# Binder notebook: an antibody Fv against a pyridoxal phosphate-dependent enzyme

The target is an aminotransferase class I/II-fold pyridoxal phosphate-dependent enzyme from Pseudomonadota.

Target sequence: MIATRTTLSQQLTALGFEVLPSAANFIFVRHPAHDAASLAAELRAHSIIVRHFRQPRIEQYLRISIGSDAECAALVQVLTERVGA

Starting antibody, heavy and light variable domains: VH: EVQLQESGPSLVKPSQTLSLTCSVTGDSITRGAWSWIRKFPGNKLEYMGYILINGITTYHPSLKSRISITRDTSKNQYYLQLNSVTTEDTATYYCARRTRGYWGQGTSVTVSS VL: DIVLTQSPATLSVTPGDSVSLSCRASQSVLDLLHWYQQKSHESPRLLIKYATTRLSGIPSRFSGSGSGTDFTLSINSVETEDFGMYFCQQIYGRPITFGGGTKLEIK

This is the structural model for those sequences.
Amino acid sequence: MIATRTTLSQQLTALGFEVLPSAANFIFVRHPAHDAASLAAELRAHSIIVRHFRQPRIEQYLRISIGSDAECAALVQVLTERVGA
Amino acid sequence: EVQLQESGPSLVKPSQTLSLTCSVTGDSITRGAWSWIRKFPGNKLEYMGYILINGITTYHPSLKSRISITRDTSKNQYYLQLNSVTTEDTATYYCARRTRGYWGQGTSVTVSS
Amino acid sequence: DIVLTQSPATLSVTPGDSVSLSCRASQSVLDLLHWYQQKSHESPRLLIKYATTRLSGIPSRFSGSGSGTDFTLSINSVETEDFGMYFCQQIYGRPITFGGGTKLEIK
């Protein structure tokens, strides 16, 4: 859990995400150049479910539950393809 | 540079299984999502499904009962199996890397007695 | 299924003309829409991803705009090599779907 959360946070930070500090089994993330609703829809199209909030002050954040290392790797790959290069 | 090439039979009889191979060079199929798309006579495109880096597949709902997409990472190949074909499965079949714009040249498959 | 309706079905132009191709979705797809070109005897070629992002190597005369349900592919000063079919694709919903295509042909 903690090692997976730390690794995921580092990988998303490398992609330009802002990752909020967390001690829970989930993290909150946003990307300054990419709309959260679009990112969530992209992930859902790959059967990866994250939570996107509708409230104006937090609408650009996604809540990502920390799953297995394989689930986290798939999530990072989809986001790399979307926001990378 | 990434290249994809489809291979397999050009003629399949009704009720048989269509099996195609996509051979990929220039990148590892363990990176990204890899798709099968087909183009029917009359220029209609259908997205059949794809496979992710962790092996999870997503299929078009109308094909779900008869489609299988698999891979062999040691050969850098991925495969399409489509069971119980009919003449309505006659199409040009493409393999493609999702969102990166790499497509194979396509292989024409006719389903006929 | 999300239906993508492309118009016009055929667009006849002279090289040098500027044109706009329309793609309308039956429901919002946000910016999760791509544009492809397919010339005779060739594979589809990805031109624009995520409604507006031109792929590397695609000429600057191609541009994409729109979001939600209405999308446009624009070709500024059509060249002879641009004739062929153009398809839009949405990746928002399942199944992923394509539009019926617009044929760009010489007048």

Every structure and binding outcome here is computed, not measured, and may be mistaken.

## Light-chain Leu55Val

Residues are numbered sequentially along each chain. This replacement trims a greasy side chain in CDR-L2. The starting complex has no trustworthy predicted placement, so no contact can be assigned to Leu55.

The variant underperforms the starting design in silico, which stays the running best. Val55 has no reliable placement either, so the contacts leave the result unexplained.

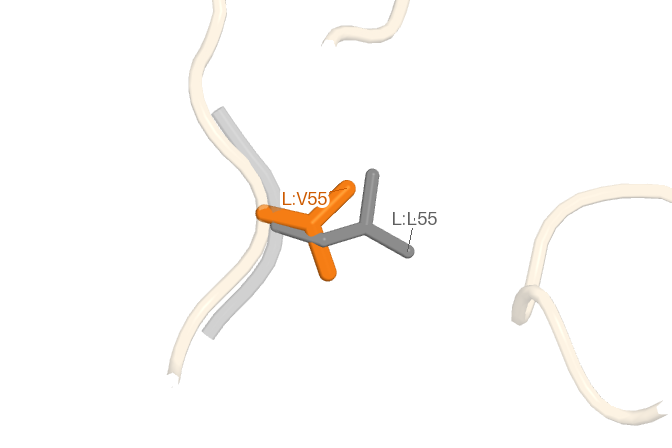
Close-up of light-chain Leu55Val, old side chain gray and new one orange, with no target residue (blue) close enough to be drawn. Only one of the repeated predictions is pictured each time, with dashes for its possible hydrogen bonds; some don't hold up in repeat predictions, and the text doesn't count them.

## Heavy-chain Ile53Leu and Arg100Glu, light-chain Leu30Phe and Arg94Ile

Four loops change together: CDR-H2 swaps one aliphatic residue for another, CDR-H3 reverses a charge, CDR-L1 gains an aromatic ring, and CDR-L3 loses a charge. None of the original residues has a dependable modelled contact.

Together they underperform in silico, and the starting design is kept. The predicted pose remains unsettled, so neither the charge reversal nor any other replacement can be singled out.

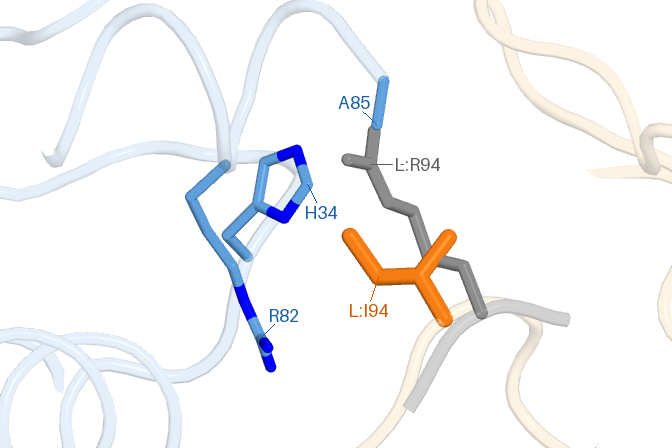
Close-up of light-chain Arg94Ile, the old binder laid onto the new pose, with target His34, Arg82 and Ala85 drawn.

## Heavy-chain Ala33Met

A small CDR-H1 residue becomes a long, flexible, hydrophobic one. Ala33, like the rest of the starting interface, has no reliably modelled contact.

This variant outperforms the starting design by a wide margin in silico and becomes the running best. The model now settles on a placement, with Met33 packed against target His46, Val78 and Glu81. Since this is the only replacement, the predicted gain belongs to it; the likely reason is that methionine offers far more nonpolar surface than alanine.

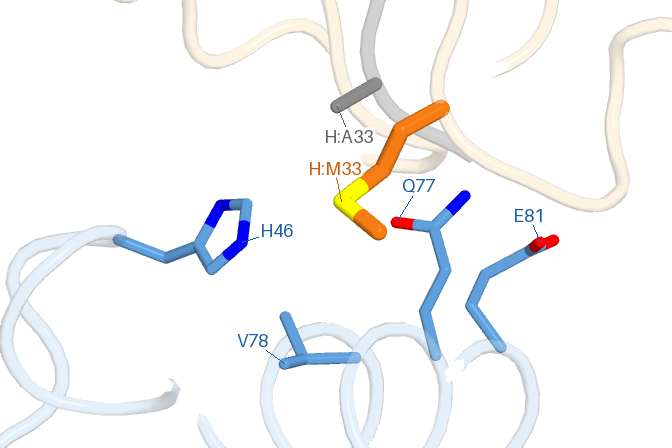
Close-up of heavy-chain Ala33Met, with target His46, Gln77, Val78 and Glu81 drawn.

## Heavy-chain Arg100Ser, light-chain Leu32Met

In the running best, heavy-chain Arg100 in CDR-H3 forms a salt bridge with target Glu81 and hydrogen-bonds to the backbone of Thr80 and Ala85. Light-chain Leu32 in CDR-L1 packs against target Ala41 and Glu42. The variant shortens the first and makes the second more flexible.

It underperforms by a wide margin in silico, so the running best stands. The confident placement disappears. Serine cannot supply arginine's positive charge to Glu81, a plausible contributor, but the Leu32 replacement may also matter.

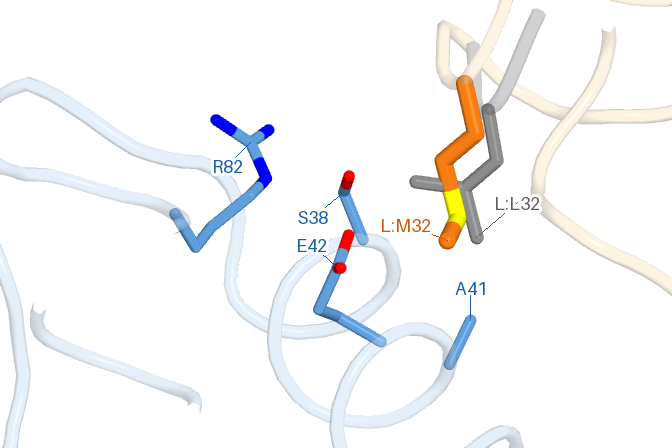
Close-up of light-chain Leu32Met, with target Ser38, Ala41, Glu42 and Arg82 drawn.

## Heavy-chain Leu52Arg, Arg97Asn and Arg100Lys, light-chain Leu30Thr

Leu52 in CDR-H2 packs on target Gln77. In CDR-H3, Arg97 and Arg100 both form salt bridges with Glu81, and Arg100 also reaches the backbone of Thr80 and Ala85. Light-chain Leu30 lies lightly against Ala37, Ser38 and Ala41.

The combined variant is far weaker in silico and is not carried forward. No replacement residue has a dependable contact. Putting a charge at a packing position and removing one opposite Glu81 may both hurt, though the bundle cannot separate them.

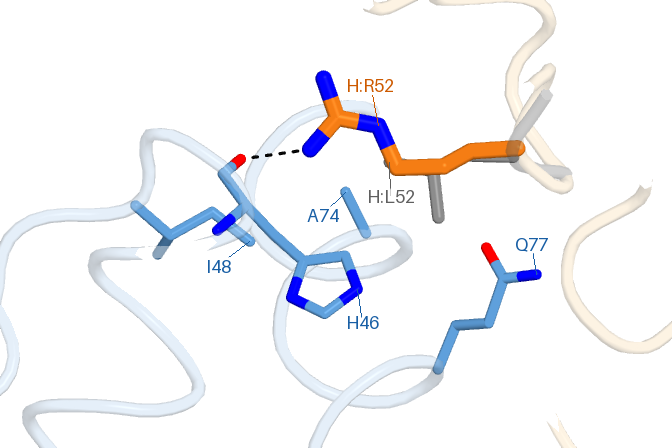
Close-up of heavy-chain Leu52Arg, with target His46, Ile48, Ala74 and Gln77 drawn.

## Heavy-chain Arg31Asn, Asn54Ala and Thr99Gln, light-chain Leu30Met

The old residues at these four sites make only light contacts: Arg31 with target Gln77 and Glu81, Asn54 with Ala70 and Ala74, Thr99 with Glu81, and light-chain Leu30 with Ala37, Ser38 and Ala41.

The variant outperforms in silico and becomes the running best. Gln99 hydrogen-bonds to Glu42, and light-chain Met30 packs on Ala37 and Ala41. Asn31 still grazes Gln77, while Ala54 has no lasting contact. Elsewhere, heavy-chain Leu52 adds packing on Ala74, but Arg98 gives up a salt bridge with Glu42. The new polar and nonpolar contacts plausibly help; the credit remains shared.

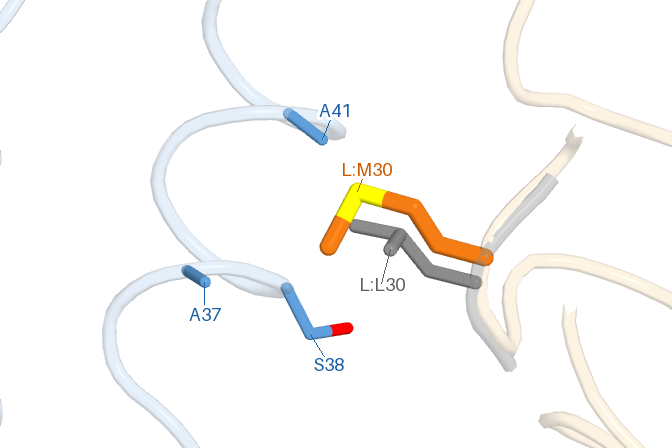
Close-up of light-chain Leu30Met, with target Ala37, Ser38 and Ala41 drawn.

## Heavy-chain Asn31Arg, Ile53Val and Gln99Leu, light-chain Arg94Ser

Asn31 skims target Gln77, which Ile53 both packs against and meets through a backbone hydrogen bond. Gln99 hydrogen-bonds to Glu42, and light-chain Arg94 to Ser47.

The variant underperforms in silico, leaving the running best in place. Arg31 adds nothing beyond a light touch on Gln77. Val53 keeps the packing but not the backbone bond, Leu99 only grazes Glu42, and Ser94 has no stable target contact. Leucine cannot hydrogen-bond through its side chain as glutamine can, one possible reason among several.

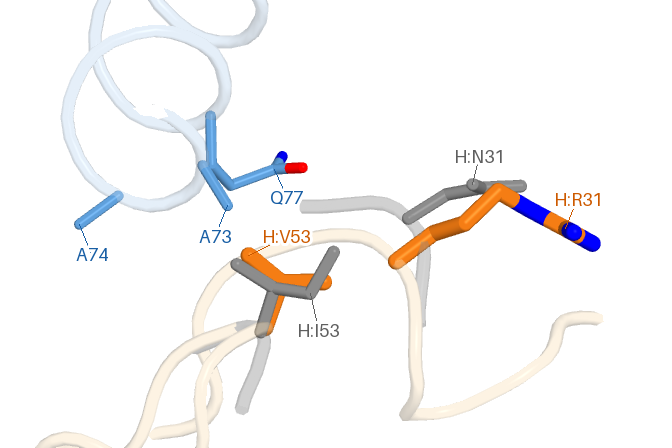
Close-up of heavy-chain Ile53Val and Asn31Arg, with target Ala73, Ala74 and Gln77 drawn.

## Heavy-chain Thr30Ala and Gly32Tyr, light-chain Tyr92Thr and Arg94Ser

Thr30 and Gly32 in CDR-H1 each use their backbone to hydrogen-bond with target Gln77. In CDR-L3, Tyr92 packs on Ala41, and Arg94 hydrogen-bonds to Ser47.

This variant falls far below the running best in silico and is set aside. The modelled placement is lost, so no new contacts can be trusted. A bulky tyrosine in place of glycine may crowd CDR-H1, but the loss of Tyr92's aromatic ring is an equally open explanation.

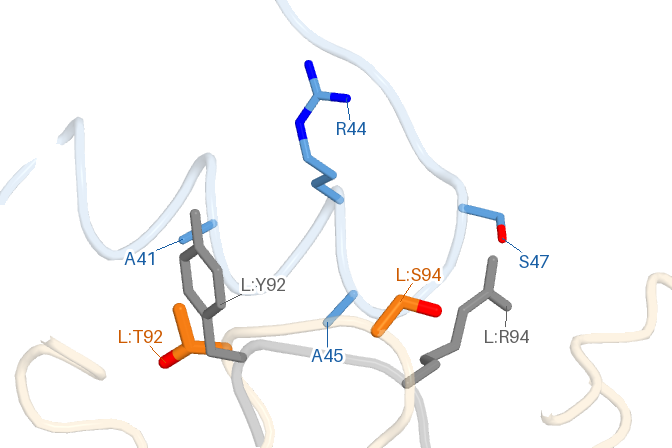
Close-up of light-chain Tyr92Thr and Arg94Ser, with target Ala41, Arg44, Ala45 and Ser47 drawn.

## Heavy-chain Gly32Leu, light-chain Leu32Phe

Two residues numbered 32 grow larger. The heavy-chain glycine contributes a backbone hydrogen bond to target Gln77; the light-chain leucine packs on Ala41 and Glu42.

Together they underperform by a wide margin in silico, and the running best is retained. Here the placement survives: Leu32 packs on Thr80, and Phe32 on Ala41, Glu42 and Arg82. But Met33 loses its packing on His46, Arg97 its salt bridge with Glu81, and Gln99 its bond to Glu42. Added bulk probably disturbs these neighbors, though which replacement is responsible is unclear.

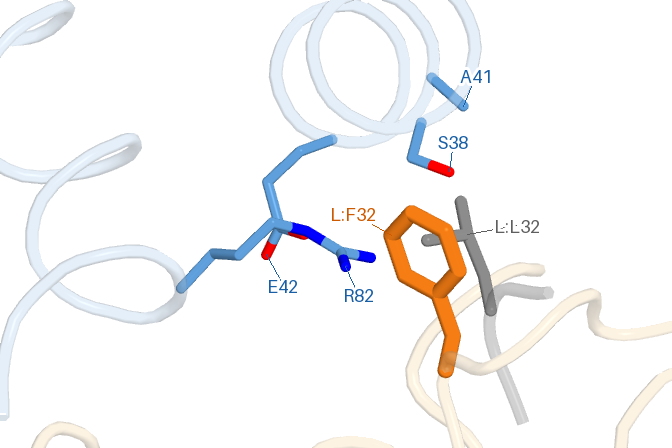
Close-up of light-chain Leu32Phe, with target Ser38, Ala41, Glu42 and Arg82 drawn.

## Heavy-chain Thr30Ser, light-chain Arg94Gln

Thr30 makes a backbone hydrogen bond to target Gln77, and light-chain Arg94 hydrogen-bonds to Ser47. Both replacements keep polar side chains, but the second removes a positive charge.

In silico the variant is level with the running best, which is kept. Ser30 only brushes Gln77, while Gln94 hydrogen-bonds to the backbone of Ala45. One contact gained and another weakened may roughly cancel.

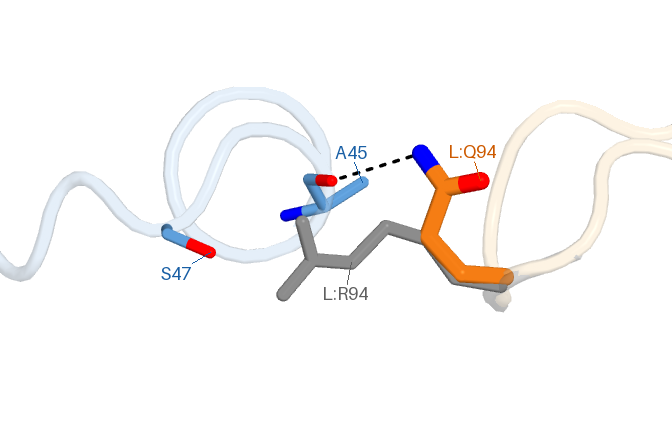
Close-up of light-chain Arg94Gln, with target Ala45 and Ser47 drawn.

## Heavy-chain Gly32Phe and Met33Ala

Gly32 makes its backbone hydrogen bond to target Gln77, and Met33 packs on His46, Val78 and Glu81. The variant puts bulk at the first position and removes it from the second.

It underperforms by a wide margin in silico, without a confident placement, and the running best remains. Losing methionine's nonpolar surface is a likely contributor, in line with the gain from Ala33Met alone; Phe32 may add to the damage.

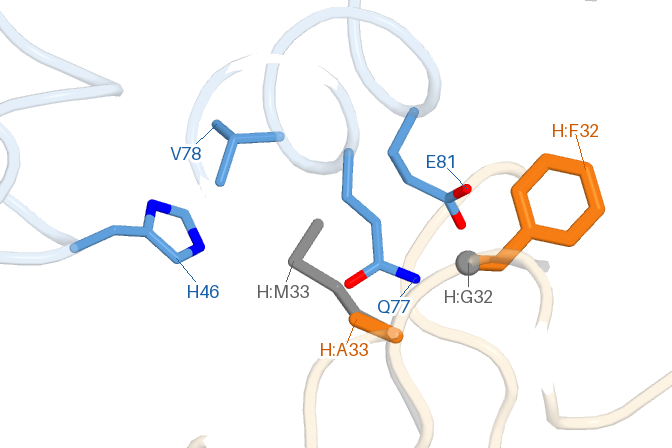
Close-up of heavy-chain Met33Ala and Gly32Phe, the variant laid onto the earlier design's pose, with target His46, Gln77, Val78 and Glu81 drawn.

## Light-chain Lys49Arg and Arg94Gln

Lys49, a framework residue, lies lightly against target Gly84 and Ala85. Arg94 hydrogen-bonds to Ser47. One replacement preserves positive charge while the other removes it.

The pair outperforms in silico and becomes the running best. Arg49 hydrogen-bonds to the backbone of Glu81 and Arg82, and Gln94 to that of Ala45. Arginine's larger hydrogen-bonding group may explain part of the gain. Arg94Gln made no clear difference alongside Thr30Ser, which hints at Arg49 but does not isolate it.

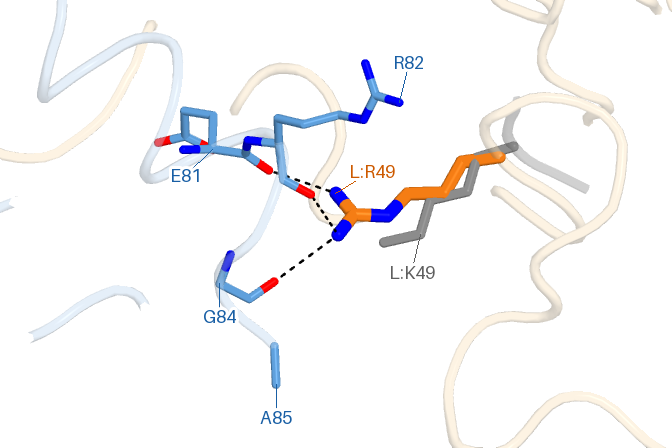
Close-up of light-chain Lys49Arg, with target Glu81, Arg82, Gly84 and Ala85 drawn.

## Heavy-chain Arg100Lys, light-chain Asp31Glu, Tyr50Val and Gln94Arg

Heavy-chain Arg100 pairs with target Glu81 and hydrogen-bonds to the backbone of Thr80 and Ala85. On the light chain, Asp31 hydrogen-bonds to Ser38, Tyr50 bonds to Glu42 and packs on Glu42 and Arg82, and Gln94 reaches the backbone of Ala45.

The variant is far worse in silico, so the running best holds. The predicted placement is no longer dependable. Valine lacks tyrosine's ring and hydroxyl, a plausible loss, but four simultaneous changes prevent a firm assignment.

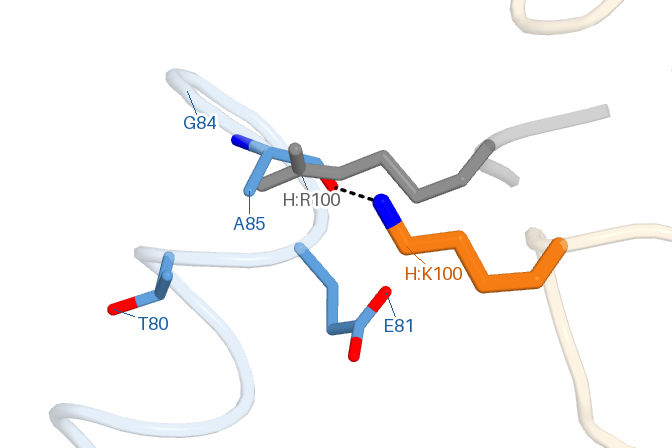
Close-up of heavy-chain Arg100Lys, with target Thr80, Glu81, Gly84 and Ala85 drawn.

## Light-chain Leu32Phe

This replacement appears alone, on the running best. Leu32 packs on target Ala41 and Glu42.

It underperforms by a wide margin in silico and is not adopted. Phe32 still packs on the same two residues, but nearby light-chain contacts vanish: Met30 with Ala37, Asp31 with Ser38, and Tyr92 with Ala41. The larger, rigid ring probably displaces its neighbors.

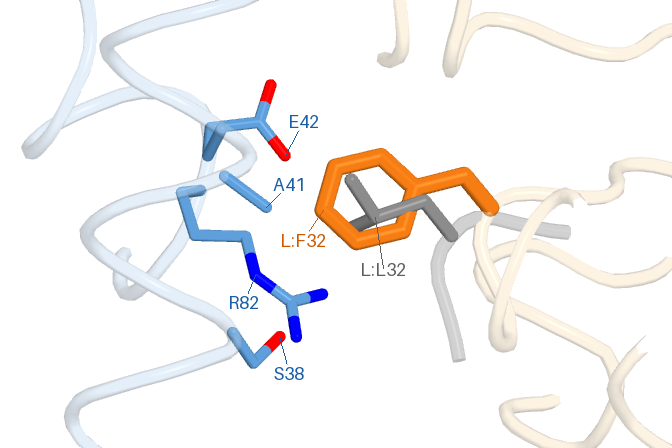
Close-up of light-chain Leu32Phe, with target Ser38, Ala41, Glu42 and Arg82 drawn.

## Heavy-chain Ile53Leu

Ile53 in CDR-H2 packs on target Gln77 and hydrogen-bonds to it through its backbone. The replacement alters the side chain's shape but not its hydrophobic character.

The variant matches the running best in silico, and Ile53 is retained. Leu53 keeps the backbone bond without the packing, while light-chain Ile91 gains packing on Glu42. Similar hydrophobicity may explain the small effect.

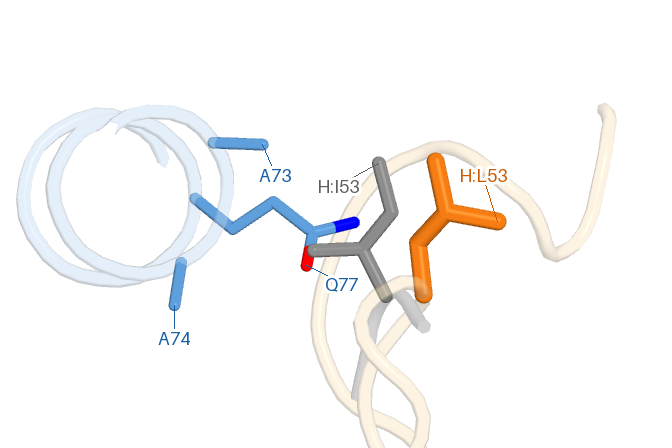
Close-up of heavy-chain Ile53Leu, with target Ala73, Ala74 and Gln77 drawn.

## The best design

The best design overall is the one carrying light-chain Lys49Arg and Arg94Gln on top of the earlier accepted replacements. It is predicted to bind far better than the start, with moderate confidence in its interface.

Final antibody, heavy and light variable domains: VH: EVQLQESGPSLVKPSQTLSLTCSVTGDSITNGMWSWIRKFPGNKLEYMGYILIAGITTYHPSLKSRISITRDTSKNQYYLQLNSVTTEDTATYYCARRQRGYWGQGTSVTVSS VL: DIVLTQSPATLSVTPGDSVSLSCRASQSVMDLLHWYQQKSHESPRLLIRYATTRLSGIPSRFSGSGSGTDFTLSINSVETEDFGMYFCQQIYGQPITFGGGTKLEIK

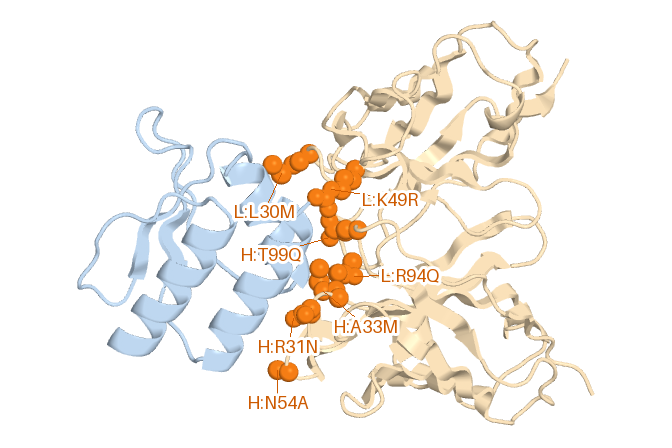
The whole final complex, target pale blue and binder pale orange, with side chains that differ from the start shown as orange spheres.

## What this target wants from a binder

The predictions favor a binder that covers the helical surface around target Ala41, Glu42, His46, Gln77 and Glu81. The clearest lesson is at heavy-chain 33: a long, nonpolar methionine is preferred over alanine. Heavy-chain Leu52 and Ile53 provide hydrophobic support near Gln77, and leucine at 53 appears equally acceptable.

Target Glu81 favors positive charge from heavy-chain Arg97 and Arg100. Serine or lysine at 100 appears only in losing combinations, so arginine is the safer choice, not a proven requirement. Gln99 suits Glu42 through a hydrogen bond. Heavy-chain Gly32 is best left small: tyrosine, leucine and phenylalanine all accompany large predicted losses, though never alone.

On the light chain, Leu32 should not become phenylalanine, which is harmful even by itself. Met30 fits beside the alanines at 37 and 41, while Asp31, Tyr50 and Tyr92 are worth keeping for their polar or aromatic contacts. Arg49 and Gln94 both reach the target's backbone and appear together in the best design, but their separate contributions remain uncertain.